# Nanobody mutations against a Nitrospinota cytochrome c domain protein

Target, a cytochrome c domain-containing protein from a Nitrospinota bacterium: MKNIAVYAVSIFFIAGASYASADAALGEALFHGAAKCKNCHKISSKKKLGPGLAGVAKRAPEGWLAKWLKDPQGTWAANEGYTKTLKSTLKRESKPKTRHKTKKLTDTQIKGIIDYLKTL

Starting binder, a 117-residue nanobody: QVQLQESGGGLVEAGGSLRLSCLGSGLTGSDYFMGWFRQAPGKEREFVASIELSDGSTNYADSVKGRFTISRDNAKNTVYLQMSSLKPEDTAVYYCAGIDTGAPVVWGQGTQVTVSS

In silico complex, binder last:
Amino acid sequence: MKNIAVYAVSIFFIAGASYASADAALGEALFHGAAKCKNCHKISSKKKLGPGLAGVAKRAPEGWLAKWLKDPQGTWAANEGYTKTLKSTLKRESKPKTRHKTKKLTDTQIKGIIDYLKTL
Amino acid sequence: QVQLQESGGGLVEAGGSLRLSCLGSGLTGSDYFMGWFRQAPGKEREFVASIELSDGSTNYADSVKGRFTISRDNAKNTVYLQMSSLKPEDTAVYYCAGIDTGAPVVWGQGTQVTVSS
Repeated sequence: MKNIAVYAVSIFFIAGASYASADAALGEALFHGAAKCKNCHKISSKKKLGPGLAGVAKRAPEGWLAKWLKDPQGTWAANEGYTKTLKSTLKRESKPKTRHKTKKLTDTQIKGIIDYLKTL
Repeated sequence: QVQLQESGGGLVEAGGSLRLSCLGSGLTGSDYFMGWFRQAPGKEREFVASIELSDGSTNYADSVKGRFTISRDNAKNTVYLQMSSLKPEDTAVYYCAGIDTGAPVVWGQGTQVTVSS
């Protein structure tokens, strides 16, 4: 029997919590700077090389976003949940490889980017 | 070991100007960015500006575009934030940060900027 490790992201809800967090500022800097996300994505609904990212955190589950940013090809190959929606939207259901390339990021940097995406 | 030291903060009247400096040592890496962040009392830290050390590419938060300029002097290992047309809402502790993907962020200690009306 294989034990499936479910990574639960514990989201602490604080009454009156701001939409933005401290990690979102780092995510903004990474998006426009060192991680170079802006080279392929607009923060509007318009596509560039990749889809526009306005509202992406409402469309894609946070757990999926974390897996996607950490390992796009592994997430693509697993083809579960939101990955199927993404492939259909991109008309790439039959493609074995994603074209998404992400610089190697720490878990803190991934969280920061997701927190930034939540503000779009 | 990377170390960052901010300087140049102080009290300035609205409409005035101030130049912040960030002296860095031990910075390595091909994708290294230097950034300025700020945090007002009771507020979350926010992004201000960044510069890529390799090619000088810059990015600014919308709230500071046209008023702030980030620049670099490689010979002095120093990044600058020239602040102009300062407003009371620019009052914050300003932090310099060294950012490289895959590595922990290096933060400076911060320098206070206070803009009086």

The site comprised a helical stretch of the target from Ala25 to His32, the following Gly33 to Lys36 loop with nearby Lys38, and a second loop from Lys103 to Thr106 leading to helical Gln109. The nanobody's framework residues Phe37 and Phe47 lay against the first helix, CDR1 and CDR2 met the loop after it, and CDR3 reached from target Leu26 across to Gln109. Numbering is sequential along each chain and follows no antibody scheme. All structures and binding effects here were computed, not measured.

## CDR3 and the target's Lys103 to Gln109 segment

G102R replaced a CDR3 glycine whose backbone hydrogen-bonded to target Gln109 and to the backbone of target Lys104. With the binder modified this way, its predicted affinity fell sharply. The mutant could not be placed reliably on the target. A long, positive side chain may have been a poor fit beside a loop carrying two lysines.

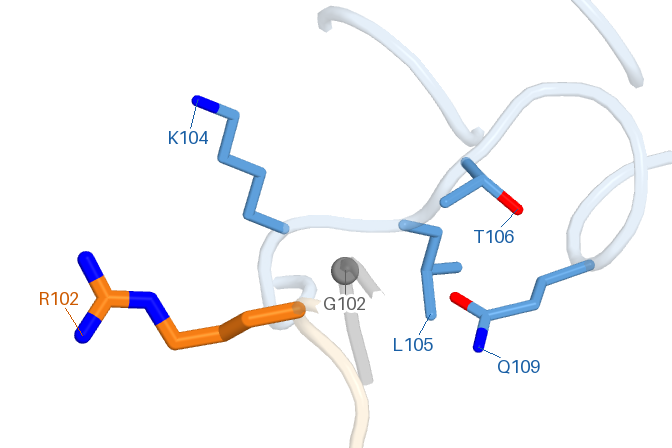
G102R, with the old side chain in gray, the new one in orange, and target Lys104, Leu105, Thr106 and Gln109 in blue. The close-ups each come from a single predicted structure, whose polar contacts are dashed; the description keeps to bonds found in a majority of the models.

D31Y/T101E changed CDR1 Asp31, which formed a salt bridge with target Lys103, and CDR3 Thr101, which rested against target Ala34, Ala35, Lys103 and Leu105. Scoring the pair suggested much poorer binding than the starting design. No dependable complex emerged. Losing the salt bridge or burying a carboxylate among nonpolar groups could each have been responsible.

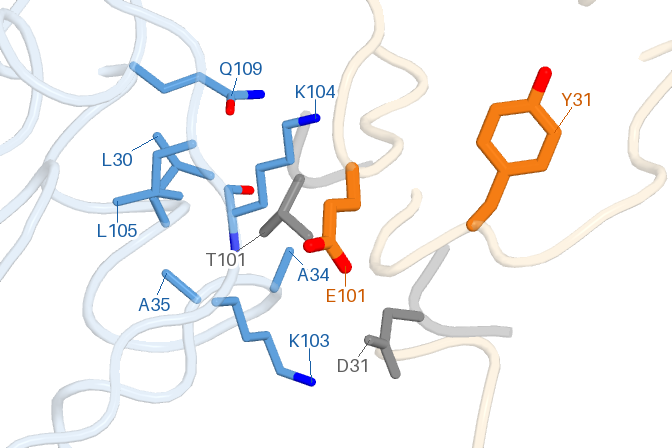
D31Y/T101E near target Ala34, Ala35, Lys103 and Leu105.

G102N returned to the glycine that bonded through its backbone to target Lys104 and Gln109. The prediction read as a gain for binding, and this mutant became the working design. Asn102 only grazed target Lys104 and Thr106, and binder Ile99 eased away from target Leu30, so the contacts did not explain the gain. Asparagine tolerates some backbone angles otherwise typical of glycine, and it may have stiffened the loop while preserving its turn.

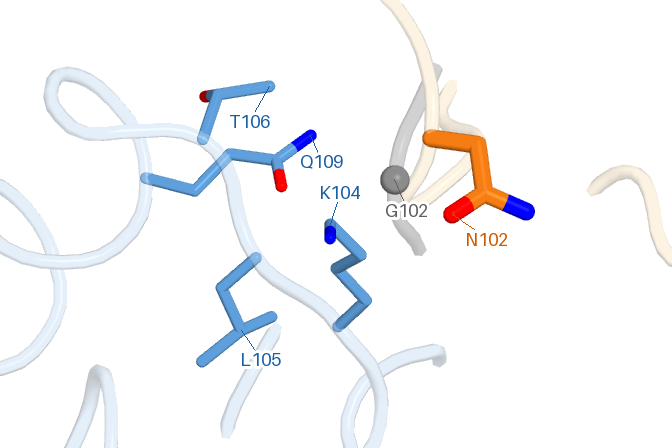
G102N beside target Lys104, Leu105, Thr106 and Gln109.

## CDR1 and CDR3 between target Ala34 and Gln109

F33I/A103G altered CDR1 Phe33, whose ring lay over target Gly33 and Ala34, and CDR3 Ala103, whose backbone hydrogen-bonded to target Gln109. Carrying both, the binder was severely impaired in predicted binding relative to the working design. Its position on the target was unresolved. A branched isoleucine may have covered the loop less well than a flat ring, or glycine may have loosened CDR3.

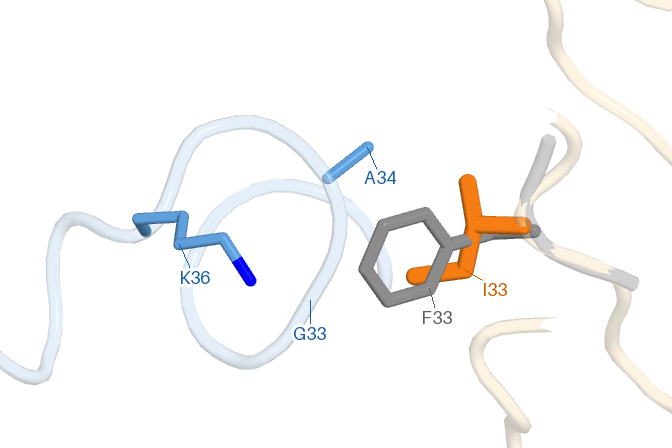
The F33I mutation of the pair, with target Gly33, Ala34 and Lys36.

D100S removed the charge from CDR3 Asp100, which met target Gln109 through a backbone hydrogen bond. Incorporating it was predicted to reduce affinity greatly, and no trustworthy binding arrangement was found. Serine could in principle make the same backbone bond, so the contacts left this result unexplained.

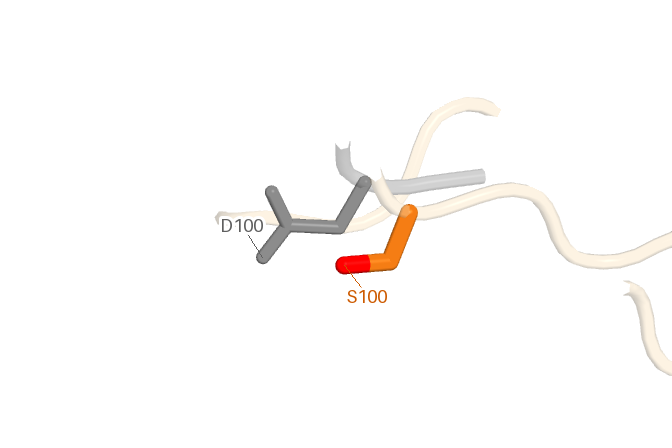
D100S, with no target residue near enough to be drawn.

F33P/I99R replaced the binder ring over target Gly33 and Ala34, together with CDR3 Ile99, which lightly brushed target Ala29, Leu30 and Ala34. Taken as a whole, this mutant was expected to bind far less tightly than the working design. It had no credible bound structure. Proline could have distorted the binder's backbone, and arginine would have brought a charge to a nonpolar patch, but the two effects were not separated.

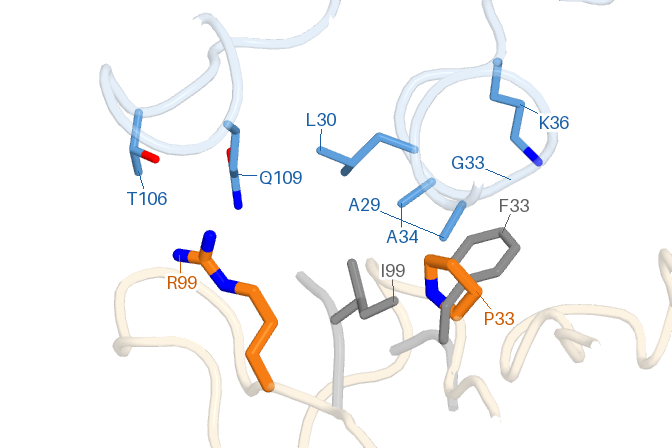
F33P/I99R with target Ala29, Leu30, Gly33 and Ala34.

T101R changed the threonine nestled among target Ala34, Ala35, Lys103 and Leu105, which in the working design also hydrogen-bonded to the backbone of target Lys104. Through this one modification, the binder's computed affinity dropped steeply. New contacts could not be assigned. The recess between the two target loops probably had too little room for arginine, whose charge would also have been unwelcome near target Lys103.

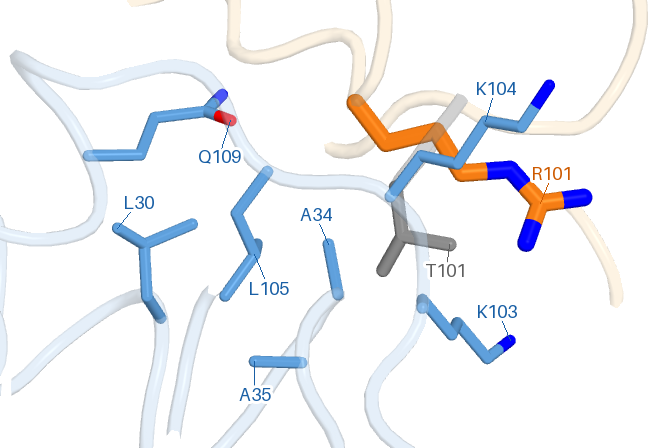
T101R among target Ala34, Ala35, Lys103, Lys104 and Leu105.

N102Q added one methylene to binder Asn102, then in slight contact with target Lys104 and Thr106. Evaluating it suggested far weaker predicted binding, with no well-defined complex. Because the amide was retained, length or backbone preference seemed the likelier cause. Glutamine, like arginine, is less suited than asparagine to glycine-like turns.

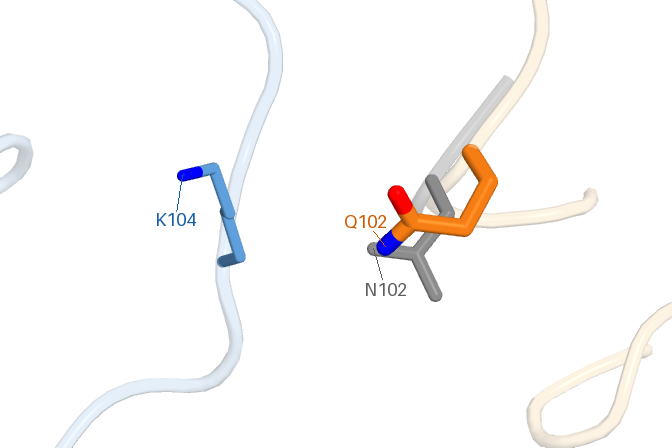
N102Q next to target Lys104.

I99R/D100R placed arginines at adjacent CDR3 positions, where Ile99 had skimmed target Ala29, Leu30 and Ala34 and the Asp100 backbone had bonded to target Gln109. On the computed evidence, this was a heavy loss for binding. The mutant's placement was uncertain. Two bulky cations may have crowded the loop or been repelled by the target's lysines, though neither could be blamed individually.

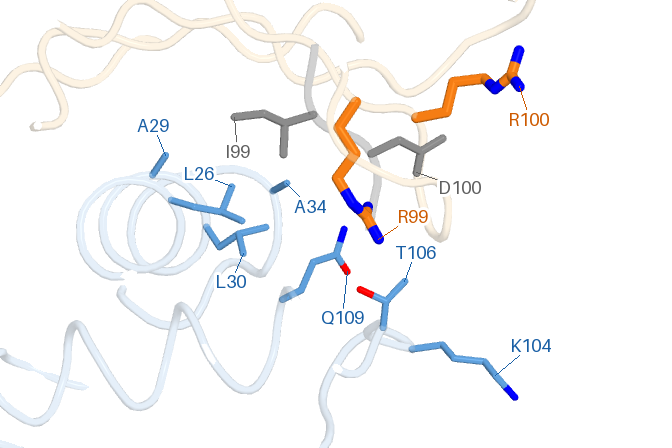
I99R/D100R with target Leu26, Ala29, Leu30, Ala34 and Gln109.

F33Y added a hydroxyl to the CDR1 ring covering target Gly33 and Ala34. Carrying it, the binder was improved in predicted binding, and the mutation joined G102N in the working design. Tyr33 kept both packing contacts and gained a hydrogen bond to target Lys36. The ring apparently suited the flat surface left by two small residues, while the hydroxyl reached a polar partner at its edge.

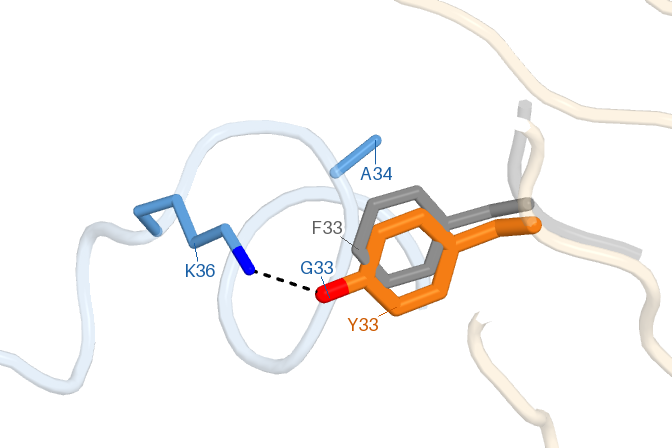
F33Y with target Gly33, Ala34 and Lys36.

T101W put an indole in place of the binder threonine that sat against target Ala34, Ala35, Lys103 and Leu105. Introducing it was predicted to cut affinity drastically. No reliable model of the complex resulted. Since neutral tryptophan fared as arginine had, the likely limit at this position was space as well as any effect of charge.

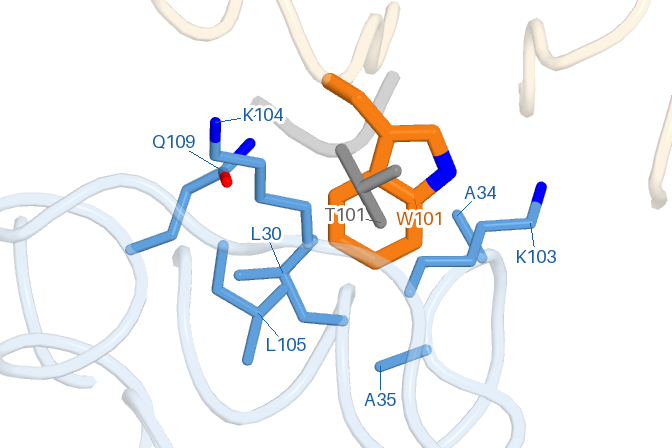
T101W among target Leu30, Ala34, Ala35, Lys103 and Leu105.

I99W enlarged the CDR3 isoleucine that only just reached target Ala29, Leu30 and Ala34. Taken alone, the mutation was expected to leave the binder much less tightly bound than the working design. The bound geometry could not be established. Light contact evidently did not mean spare room, and the indole may have held the binder away from the helix.

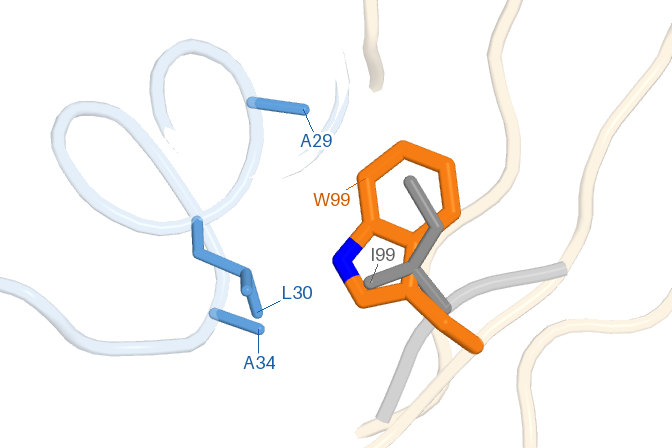
I99W facing target Ala29, Leu30 and Ala34.

D100K/N102D changed two CDR3 residues whose backbones bonded to target Gln109. In the current working design, Asn102 also leaned on target Lys104 and shared a backbone-to-backbone hydrogen bond with it. With this pair of modifications, predicted affinity rose, and both were carried forward. All those contacts persisted, and Asp102 added a salt bridge to target Lys104. That bridge was a plausible source of the gain, as aspartate keeps asparagine's size while complementing the lysine, but neither mutation was tested alone. Lys100 did show that an acid at binder position 100 was dispensable in this setting.

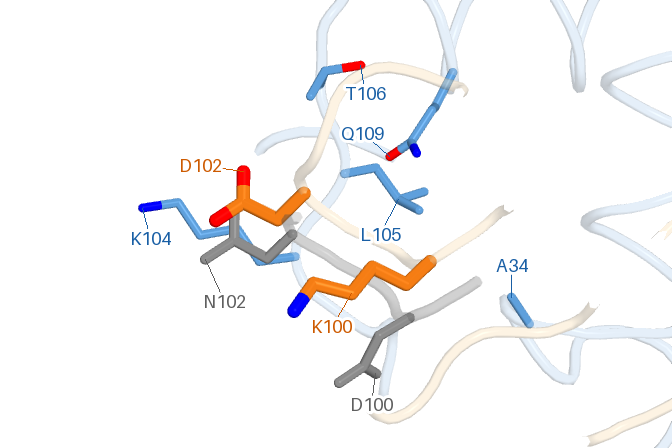
D100K/N102D with target Lys104, Leu105, Thr106 and Gln109.

## The target's Gly33 to Lys36 loop and the edge of CDR3

Y33K exchanged the binder tyrosine, which covered target Gly33 and Ala34 and bonded to Lys36, for a flexible cation. Scoring it suggested much poorer binding, and the prediction gave no convincing placement. The mutation probably cost the flat packing surface while setting a positive charge near target Lys36.

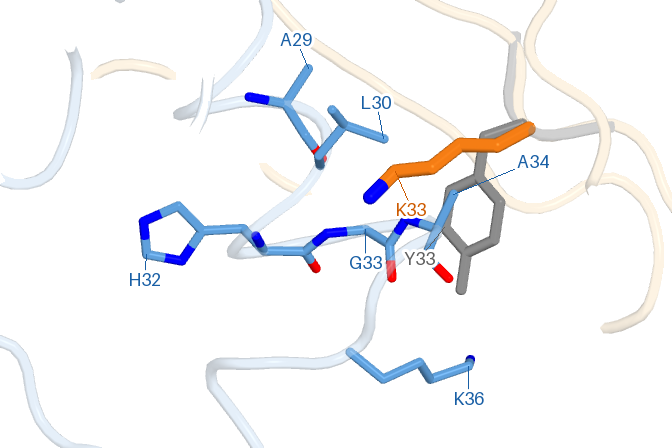
Y33K with target His32, Gly33, Ala34 and Lys36.

A103R lengthened CDR3 Ala103, whose contact was a backbone hydrogen bond to target Gln109. As modelled, it was a non-event for binding and was not kept. Arg103 made the same bond, and binder Phe37 picked up a contact with target Leu26. A position that worked through its backbone could apparently accept a large side chain without profiting from it.

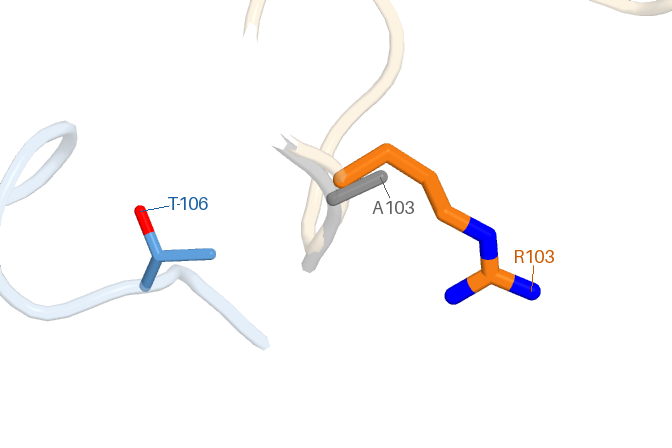
A103R near target Thr106.

Y33L put an aliphatic side chain where the binder tyrosine had engaged target Gly33, Ala34 and Lys36. Carrying it, the binder was impaired in computed binding relative to the working design. Leu33 packed against target Ala29, Gly33 and Ala34, and binder Ile99 reached target Leu26. However, the Lys36 bond was gone, and CDR2 Asn59 lost its hydrogen bonds to target Lys38 and the His32 backbone. The added nonpolar contact seemingly did not repay those polar losses.

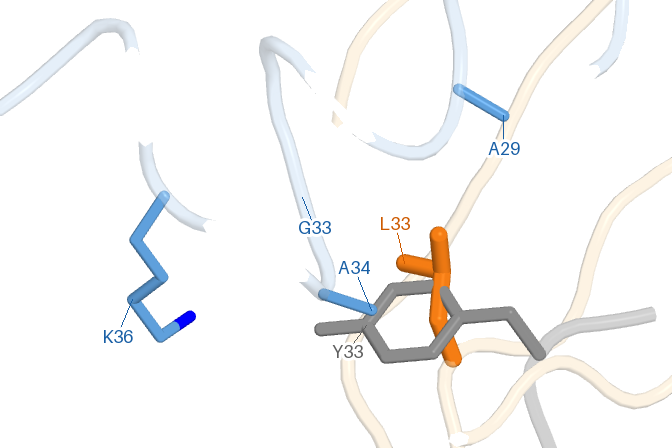
Y33L with target Ala29, Gly33, Ala34 and Lys36.

Y33F restored the original CDR1 residue, removing the hydroxyl that had bonded to target Lys36. Incorporating it was predicted to reduce affinity, so Tyr33 stayed. The phenylalanine still lay over target Gly33 and Ala34, which supported the inference that tyrosine's advantage came from its hydrogen bond.

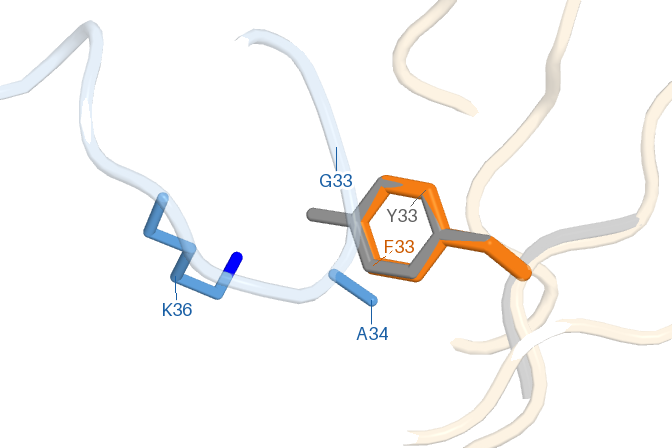
Y33F beside target Gly33, Ala34 and Lys36.

## Target Leu26, Lys36 and the recess between the loops

V105S swapped the CDR3 valine resting on target Leu26 for a small polar residue. On its own, this mutant was expected to bind about as tightly as the working design, which was left unchanged. Ser105 made only glancing contact with that leucine, while binder Ile99 now packed against it and may have compensated.

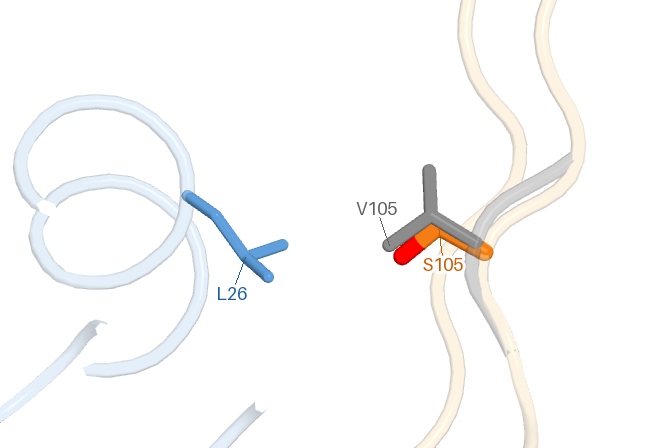
V105S next to target Leu26.

E52R/T101I reversed the charge of CDR2 Glu52, the salt-bridge partner of target Lys36, and replaced the threonine lying against target Ala34, Ala35, Lys103 and Leu105. With the binder so modified, predicted affinity held steady, and the pair was not adopted. Arg52 sat close to the like-charged target Lys36. Ile101 kept the threonine's packing except with target Lys103, and binder Ile99 lost its packing against target Leu30. Isoleucine, branched like threonine, evidently fitted the recess. Both mutations may have been neutral, or one may have offset the other.

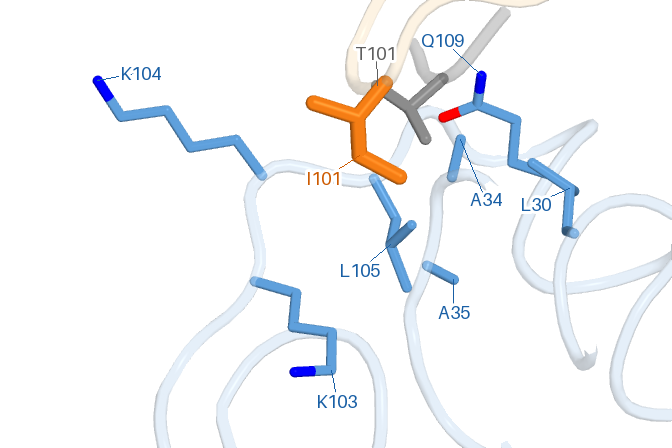
The T101I mutation of the pair, with target Ala34, Ala35, Lys103 and Leu105.

## The whole interface

The best design carried F33Y/D100K/G102D relative to the start: QVQLQESGGGLVEAGGSLRLSCLGSGLTGSDYYMGWFRQAPGKEREFVASIELSDGSTNYADSVKGRFTISRDNAKNTVYLQMSSLKPEDTAVYYCAGIKTDAPVVWGQGTQVTVSS

It was predicted to bind far better than the starting nanobody, although its interface was modelled with only moderate confidence. In that model, framework Arg45 formed a salt bridge with target Asp23, while the initial bridge from binder Asp31 to target Lys103 no longer appeared.

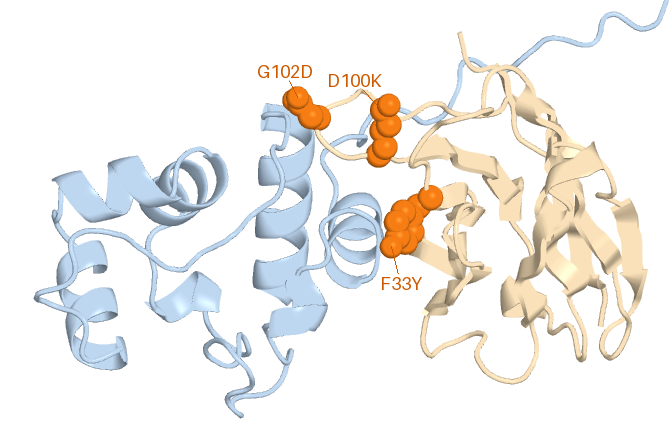
The whole final complex, with the target in pale blue, the binder in pale orange and the side chains of F33Y/D100K/G102D as orange spheres.

The predictions favored tyrosine at binder position 33, with its ring over target Gly33 and Ala34 and its hydroxyl at Lys36. Phenylalanine and leucine did less well, and lysine far worse. At binder position 102 they favored a short, turn-compatible residue: asparagine or, together with Lys100, an aspartate facing target Lys104. Binder position 101 suited a compact, branched side chain such as threonine, and isoleucine remained the best residue tried at 99.

Around these positions, the backbones of binder residues 100, 102 and 103 held target Gln109. Framework Phe37 and Phe47 covered the helix around target Ala29, and binder Asn59 bonded to target His32 and Lys38, though these three binder residues were never varied. Binder positions 103 and 105 tolerated arginine and serine respectively, and the Glu52 salt bridge could be given up, at least alongside T101I.

The predictions argued against tryptophan at binder position 99, arginine or tryptophan at 101, longer side chains such as glutamine or arginine at 102, loss of the ring at 33 and, for reasons the contacts did not reveal, serine at 100.